The starting design is a 72-residue minibinder that lays two helices against its target, the macro domain-containing protein CT2219.

Target sequence: MPDNVLIHAIKADITSLTVDAIVNAANTSLLGGGGVDGAIHRAAGPKLLEACRELGGCLTGEAKITKGYRLPATFVIHTVGPVWHGGNHGEAELLASCYRNSLKLAIEHHCRTIAFPSISTGIYGYPVEQAAAIAITTVREMLADERGIEKVIFCCFSDRDLDVYQKALAAG

Starting binder sequence: HKLSKEERKKYLEKKKEKIMSELEDLHDEIGKLIDLADKEGDEKSAKEFEEMEKEAVSLGKMVYKVFKRLMQ

This is the structural model for those sequences.
């Protein structure tokens, strides 16, 4: 079995993970927010915000990379997920694009390990079952032929989300 | 004192982001309460917190709608 990529879900504080890259669920300004974005900025320290200002924002579905600064993670990949408007506004493609573009950046920066939050499933309102399916499918598709990434973690905030991700991973 | 068009847009964007940031934190706290209710087997409280969660998401949608209009 040549597939050496470990894909799993945990409930943890993403800012505490010692991985090559963590993904930040950012807004288009890249200048911080609440939730996981706020936690990442607080843990990384003020230089993260300075770096984000130089990036000049990020479009929905896109991703940009910074150093991790005071985080144990080497890099932060900032991506902007869609706001859920019922599923008929291209939300699925935009969410998949977040995972794809984040993985592209991780591969370009020689990351072996990456952790994702549950993008768009908080206040942005994306139904978590649908979002988890897109996340897992997209990661599996991107990594089918890729040999650089060794571990992908879906880092969940809640027990409810963890259960959804674990069930979705087991089904596939 | 009237703000320039650019100053008004920057002000509104800051206010939108502040409001969304607080809603994100509120949503997280409600999620912790849902986890607690589930652990305790308190189905009534879990349902009530889930309704609060839905209301927070609905407010977030309204914030986007209103501020999109205001910044046009």
């Amino acid at each position: 079995m040549p597939d050496n990529v470990l894909i799993h879900a945990i409930k943890a504080d993403i800012t505490s993970l010692t991985v090559d890259a963590i993904v930040n669920a950012a807004n288009t300004s890249l200048l911080g927010g609440g939730g996981v974005d706020g936690a990442i900025h607080r843990a990384a320290g003020p230089k993260l915000l300075e770096a984000c200002r130089e990036l000049g924002g990020c479009l929905t579905g896109e991703a940009k990379i910074t150093k991790g600064y005071r985080l144990p993670a080497t890099f932060v990949i900032h991506t902007v997920g869609p706001v859920w408007h019922g599923g008929n506004h291209g939300e699925a493609e935009l969410l998949a694009s977040c995972y794809r573009n984040s993985l592209k950046l991780a591969i370009e920066h020689h990351c072996r390990t990456i952790a994702f939050p549950s993008i768009s499933t908080g206040i942005y309102g994306y139904p978590v079952e649908q979002a988890a399916a897109i996340a897992i499918t997209t990661v599996r598709e991107m990594l089918a032929d890729e040999r650089g990434i060794e571990k992908v973690i879906f880092c969940c905030f809640s027990d409810r989300d963890l259960d959804v991700y674990q069930k979705a991973l087991a089904a596939g | 004192h009237k703000l320039s068009k650019e100053e008004r847009k920057k002000y509104l964007e800051k206010k939108k982001e502040k409001i969304m940031s607080e809603l994100e934190d509120l949503h997280d706290e409600i999620g912790k309460l849902i986890d607690l209710a589930d652990k305790e087997g308190d189905e009534k409280s879990a349902k009530e917190f889930e309704e609060m969660e839905k209301e927070a998401v609905s407010l977030g949608k309204m914030v986007y709608k209103v501020f999109k209009r205001l910044m046009q």

The binder's first helix makes most of the contacts. Its stretch from Met20 to His27 lies against two target loops, one running from Gly33 to Gly35 and the other from Gly122 to Tyr124. Further along, binder Asp28 and Lys32 rest on target Phe157, and binder Ile34 and Asp35 meet a charged patch made up of target Lys11, Asp159 and Arg160. From the second helix, Glu53 pairs with target Arg160 and Tyr64 touches target Val83.

Every structure and effect described here is computational: a model's assessment of the interface, rather than an experiment, settles each outcome. Each variant is built on the best design so far and compared with it, and its mutations are kept only if it does better.

The first variant is Asp35Arg. The binder's aspartate forms a salt bridge with target Lys11, lies against Ser158 and Asp159, and hydrogen-bonds to the Asp159 backbone despite their like charges. The mutation is predicted to be severely damaging, and the binder no longer has a reliable placement. Arginine might seem a good partner for Asp159, but it probably gives up the backbone bond while bringing a positive charge close to Lys11.

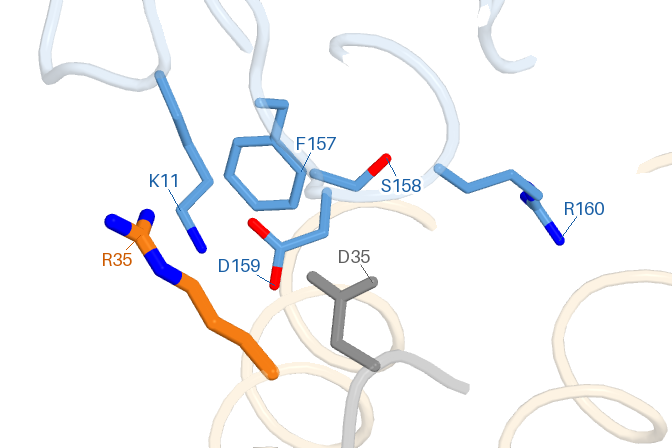
Asp35Arg near target Lys11, Asp159 and Arg160, with the old side chain in gray, the new one in orange and target residues in blue. Dashes in these pictures mark polar contacts in a single prediction; some don't hold up in repeat predictions, and the text doesn't count them.

Tyr64Val changes the second-helix residue that leans on target Val83. It is predicted to be strongly advantageous, and this variant becomes the best design so far. Valine still touches Val83, but contacts shift elsewhere: binder Glu24 moves its hydrogen bond from the backbone of target Gly34 to that of Ile123, and binder Asp38 replaces Glu53 as a partner for target Arg160. The smaller side chain may keep the hydrophobic contact while letting the helices settle more comfortably.

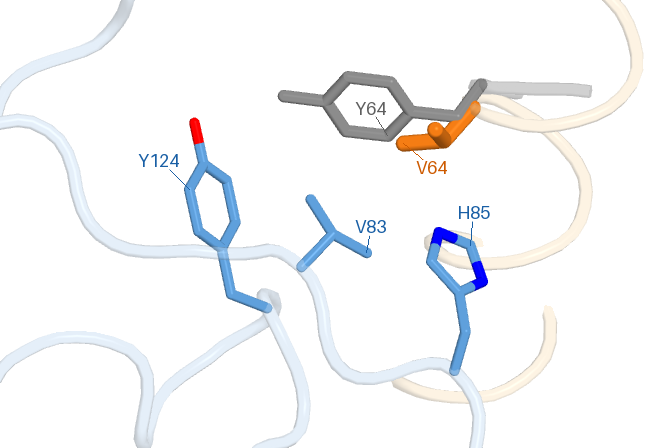
Tyr64Val beside target Val83, His85 and Tyr124.

Glu24Asp shortens a binder side chain that now lies against target Gly34, Gly35, Gly122 and Ile123 and bonds to the Ile123 backbone. The prediction is that this is highly damaging, with no dependable docking arrangement left. The charge is unchanged, so reach is the likely issue: one methylene shorter, the carboxylate may fall short of the backbone between the loops.

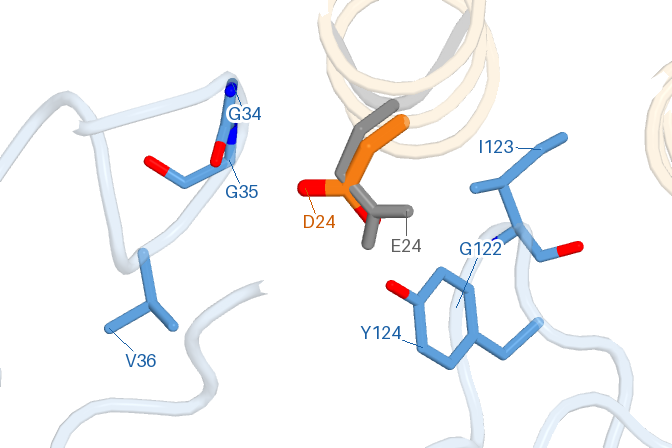
Glu24Asp, laid onto the earlier design's pose, among target Gly34, Gly35, Gly122 and Ile123.

The next variant combines Glu17Leu and Glu50Ala. In the best design so far, binder Glu17 hydrogen-bonds to target Asn27, and binder Glu50 forms a salt bridge with target Arg160. Together the mutations are predicted to be damaging. Leu17 only grazes target Asn27 and Ser29, Ala50 makes no lasting contact, and binder Glu53 takes over from Asp38 at Arg160. Both mutations remove a polar interaction, so either could be responsible.

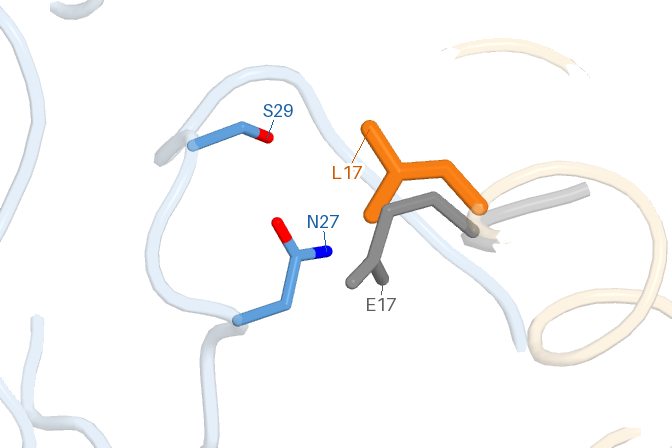
Glu17Leu next to target Asn27 and Ser29.

Asp35Ala trims away the binder carboxylate that engages target Lys11 and the Asp159 backbone. This is predicted to be very damaging, and the model cannot place the binder with confidence. Alanine adds neither bulk nor positive charge, so its sharing arginine's fate suggests that the aspartate's own interactions are what matter.

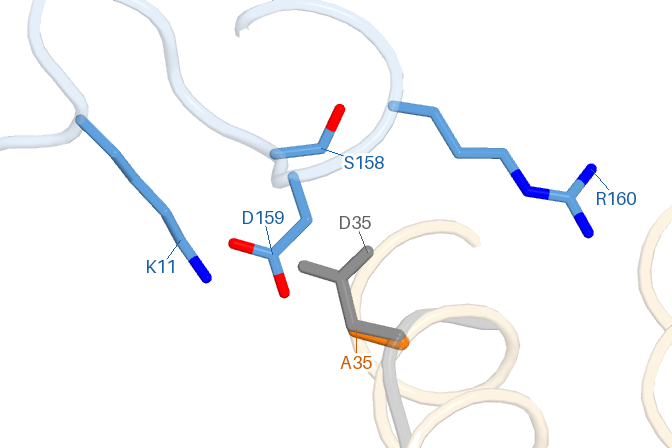
Asp35Ala, laid onto the earlier design's pose, near target Lys11, Ser158 and Asp159.

Ala46Asp and Lys61Glu come together, at binder positions that only brush target Arg160 and Trp84, respectively. The pair is predicted to be strongly damaging. Neither new acid holds a target contact, binder Asp35 loses its backbone bond to target Asp159, and binder Asp38 loses its salt bridge. The faint original contacts do not explain so large an effect, and it cannot be assigned to one mutation.

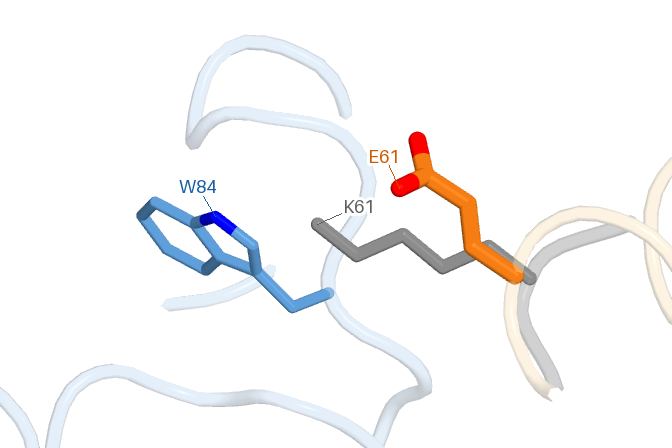
Lys61Glu near target Trp84.

Ile34Thr puts a smaller, more polar residue where the binder's isoleucine rests on target Arg160. A damaging effect is predicted. Threonine still touches the arginine, but the charge pairs rearrange: binder Asp35 gains a bridge to Arg160 while Asp38 loses one, and binder Lys39 pairs with target Asp159. Binder Glu24 also loses its bond to the target's Ile123 backbone. Isoleucine may better support the hydrocarbon part of the arginine, and the new salt bridges do not appear to compensate.

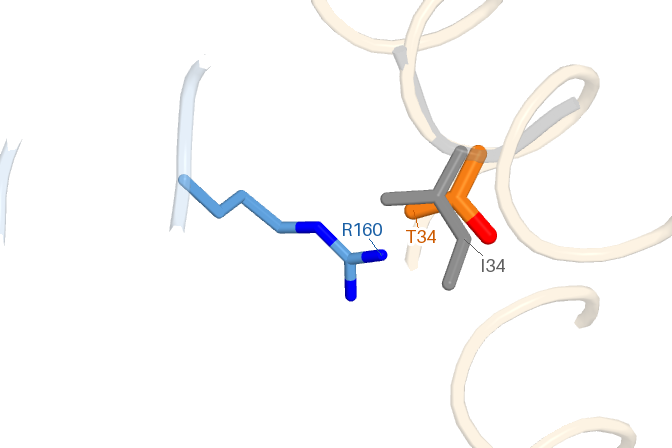
Ile34Thr against target Arg160.

His27Tyr enlarges the binder ring that sits on target Gly122 and Ile123. This mutation is predicted to be severely damaging. Tyrosine keeps both contacts and adds a hydrogen bond to the backbone of target Thr121, but the binder shifts and its Glu24 lets go of the Ile123 backbone. The longer ring probably fits only by displacing its neighbors, so an added hydrogen bond can come with a net loss.

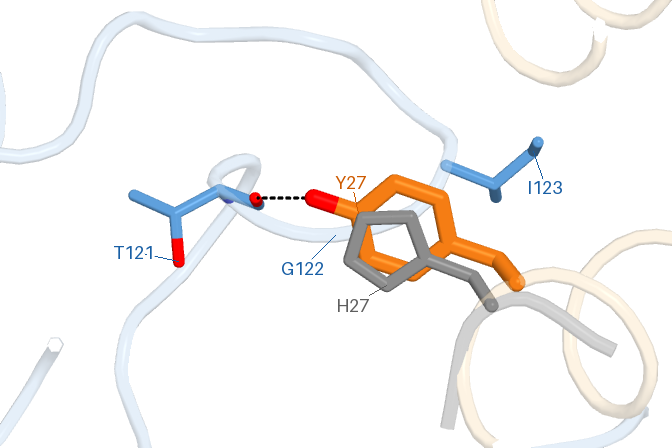
His27Tyr beside target Thr121, Gly122 and Ile123.

Val57Ala shrinks a second-helix residue in light contact with target Gly122, Ile123 and Gly125. It is predicted to be highly damaging. Alanine just reaches Ile123, while binder Glu24 moves its bond back to the target's Gly34 backbone and binder Asp38 parts from target Arg160. Valine may fill space that braces the binder against this loop, though its slight direct contacts hardly account for the result.

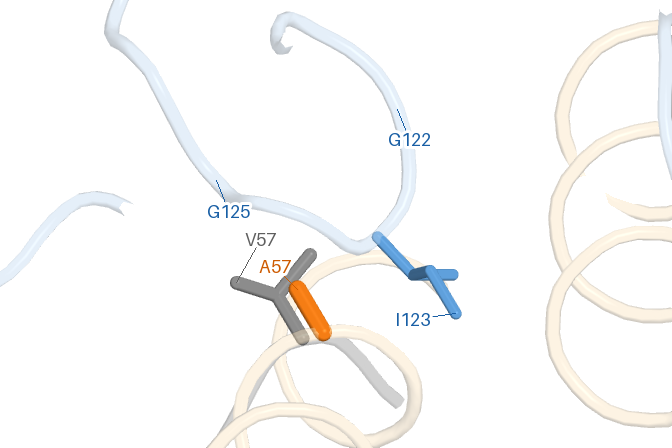
Val57Ala near target Gly122, Ile123 and Gly125.

Leu23Trp replaces the binder leucine that nestles against target Ile123. The variant is predicted to be very damaging and yields no trustworthy pose. Tryptophan is also hydrophobic, but its broad, rigid ring system is probably too large for this space.

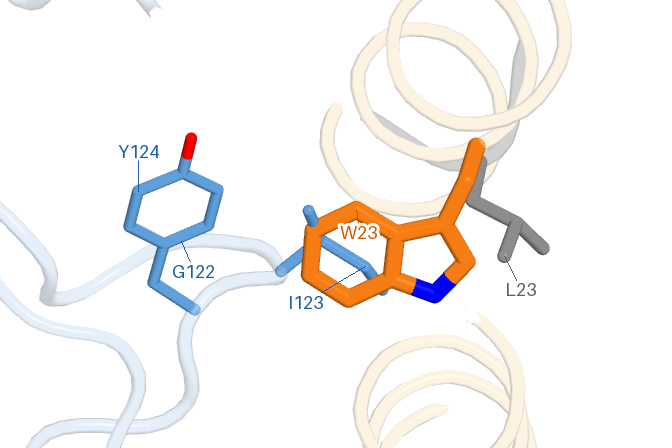
Leu23Trp, laid onto the earlier design's pose, beside target Gly122, Ile123 and Tyr124.

Another variant pairs His27Tyr with Val64Tyr, changing the histidine on target Gly122 and Ile123 and restoring the original residue at the Val83 contact. The combination is predicted to be strongly damaging. Both tyrosines keep those contacts, but binder Glu24 and Glu53 return to their starting partners, target Gly34 and Arg160. Each tyrosine has already fared worse on its own, and there is no sign that one makes room for the other.

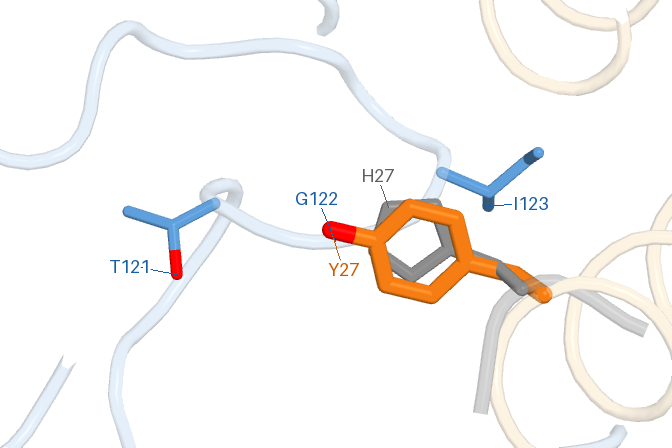
His27Tyr, from the double variant, near target Thr121, Gly122 and Ile123.

Asp38Tyr swaps out a binder acid that forms a salt bridge with target Arg160. The predicted effect is severely damaging, leaving the binder's position uncertain. Aromatic rings can stack on arginine, but here the lost charge, the added bulk or both seem to outweigh that possibility.

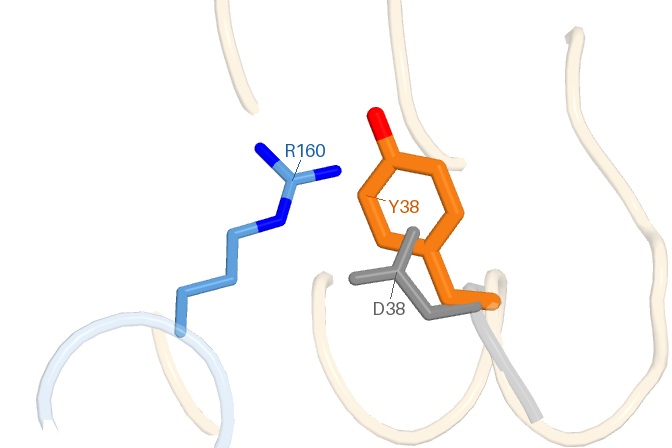
Asp38Tyr, laid onto the earlier design's pose, beside target Arg160.

Leu3Met and Ser21Ala are made together. Binder Leu3 sits in a loop with no steady target contact, while binder Ser21 touches target Gly33 and hydrogen-bonds to the Gly34 backbone. The pair is predicted to be advantageous, and both mutations join the best design so far. Met3 also stays clear of the target, and Ala21 keeps the Gly33 contact without the hydrogen bond. Alanine favors helices and may sit neatly against the glycine loop, but the contacts do not explain the gain, and neither mutation is tested alone.

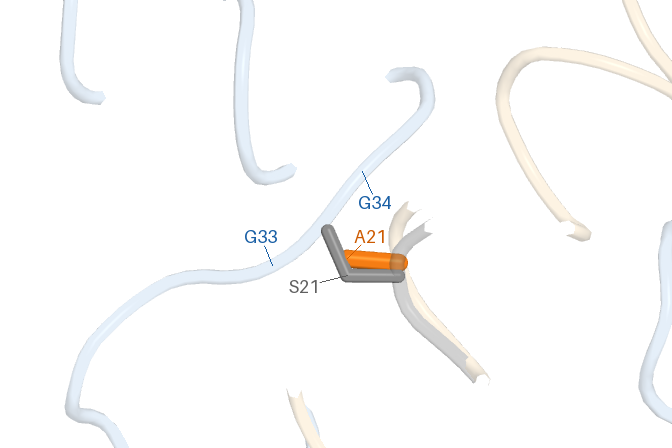
Ser21Ala against target Gly33 and Gly34.

Leu23Phe places a different aromatic ring at the binder's leucine contact with target Ile123. It is predicted to be highly damaging. Phenylalanine still touches Ile123, but binder Glu17, Glu24 and Asp38 lose contact with target Asn27, Gly122 and Arg160, respectively. Taken with the tryptophan result, this suggests that the site suits leucine's size and shape better than a ring.

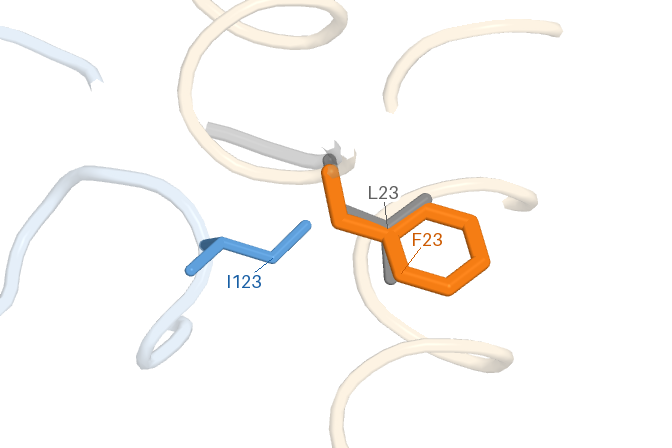
Leu23Phe against target Ile123.

Glu24Thr changes the binder glutamate that reaches between the target's glycine-rich loops to the Ile123 backbone. The model predicts a very damaging effect and finds no convincing arrangement for the complex. Threonine can form hydrogen bonds, but it is short, branched and uncharged, and probably cannot make this one.

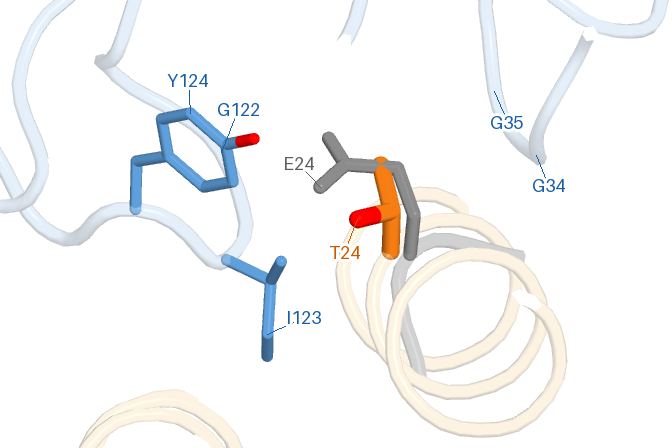
Glu24Thr, laid onto the earlier design's pose, between target Gly34, Gly35, Gly122 and Ile123.

Glu24Phe puts a large hydrophobic residue in place of that same glutamate and its backbone bond. This too is predicted to be severely damaging, again without a reliable pose. Phenylalanine has length, but its ring cannot stand in for a carboxylate. All three replacements point to a need for both reach and a hydrogen-bond acceptor at the tip.

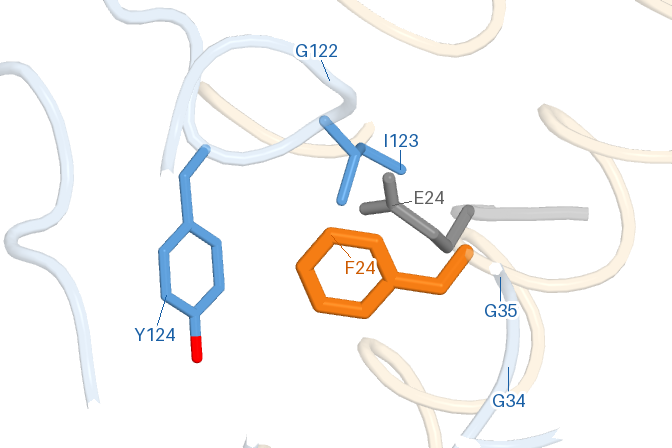
Glu24Phe, laid onto the earlier design's pose, near target Gly34, Gly35, Ile123 and Tyr124.

Gly31Lys adds a side chain at a first-helix position that has no steady contact with the target. The mutation is predicted to be advantageous and is kept. The lysine lies along target Phe157 and Ser158 and forms a salt bridge with Asp161. It probably fills unused space while supplying a complementary charge, and replacing glycine may also steady the helix.

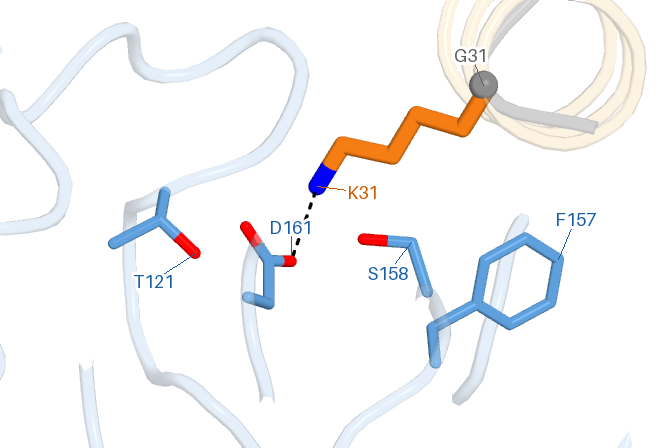
Gly31Lys near target Phe157, Ser158 and Asp161.

This variant is the best design overall. It carries Leu3Met, Ser21Ala, Gly31Lys and Tyr64Val, its interface is modelled with confidence, and it is predicted to be far better than the starting design.

Final binder sequence: HKMSKEERKKYLEKKKEKIMAELEDLHDEIKKLIDLADKEGDEKSAKEFEEMEKEAVSLGKMVVKVFKRLMQ

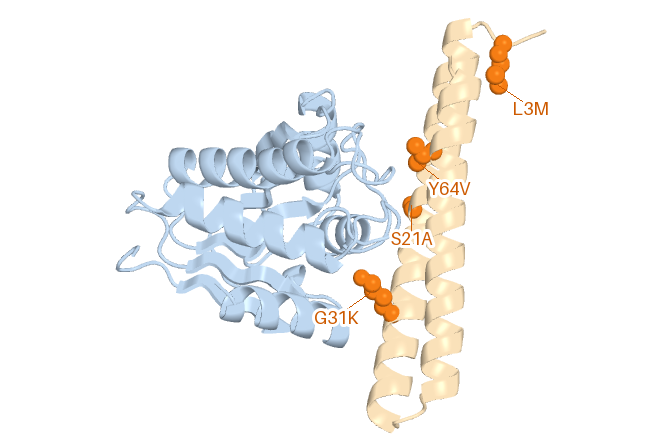
The final complex, with the target in pale blue, the binder in pale orange and the side chains that differ from the start as orange spheres.

For this target, the predictions favor a helix held at two sites. At the glycine-rich loops, they favor glutamate at binder position 24, long enough to bond to the target's Ile123 backbone, with leucine at 23 and histidine at 27 fitted around Ile123. Alanine at 21 is compatible with the neighboring Gly33. At the charged patch, they favor aspartate at 35 for target Lys11 and the Asp159 backbone, aspartate at 38 and isoleucine at 34 for Arg160, and lysine at 31 to cross Phe157 and reach Asp161. On the second helix, they favor compact valines at 57 and 64.

The changes to avoid, by the same predictions, are larger aromatic residues at 23, 27, 38 or 64, replacing the acids at 24 or 35, and shrinking the hydrophobic residues at 34 or 57. Removing the acids at 17 and 50, or adding acids at 46 and 61, is also disfavored, though those changes are tested only in pairs. An extra contact appears most useful when it fills open space and leaves the two main sites in place.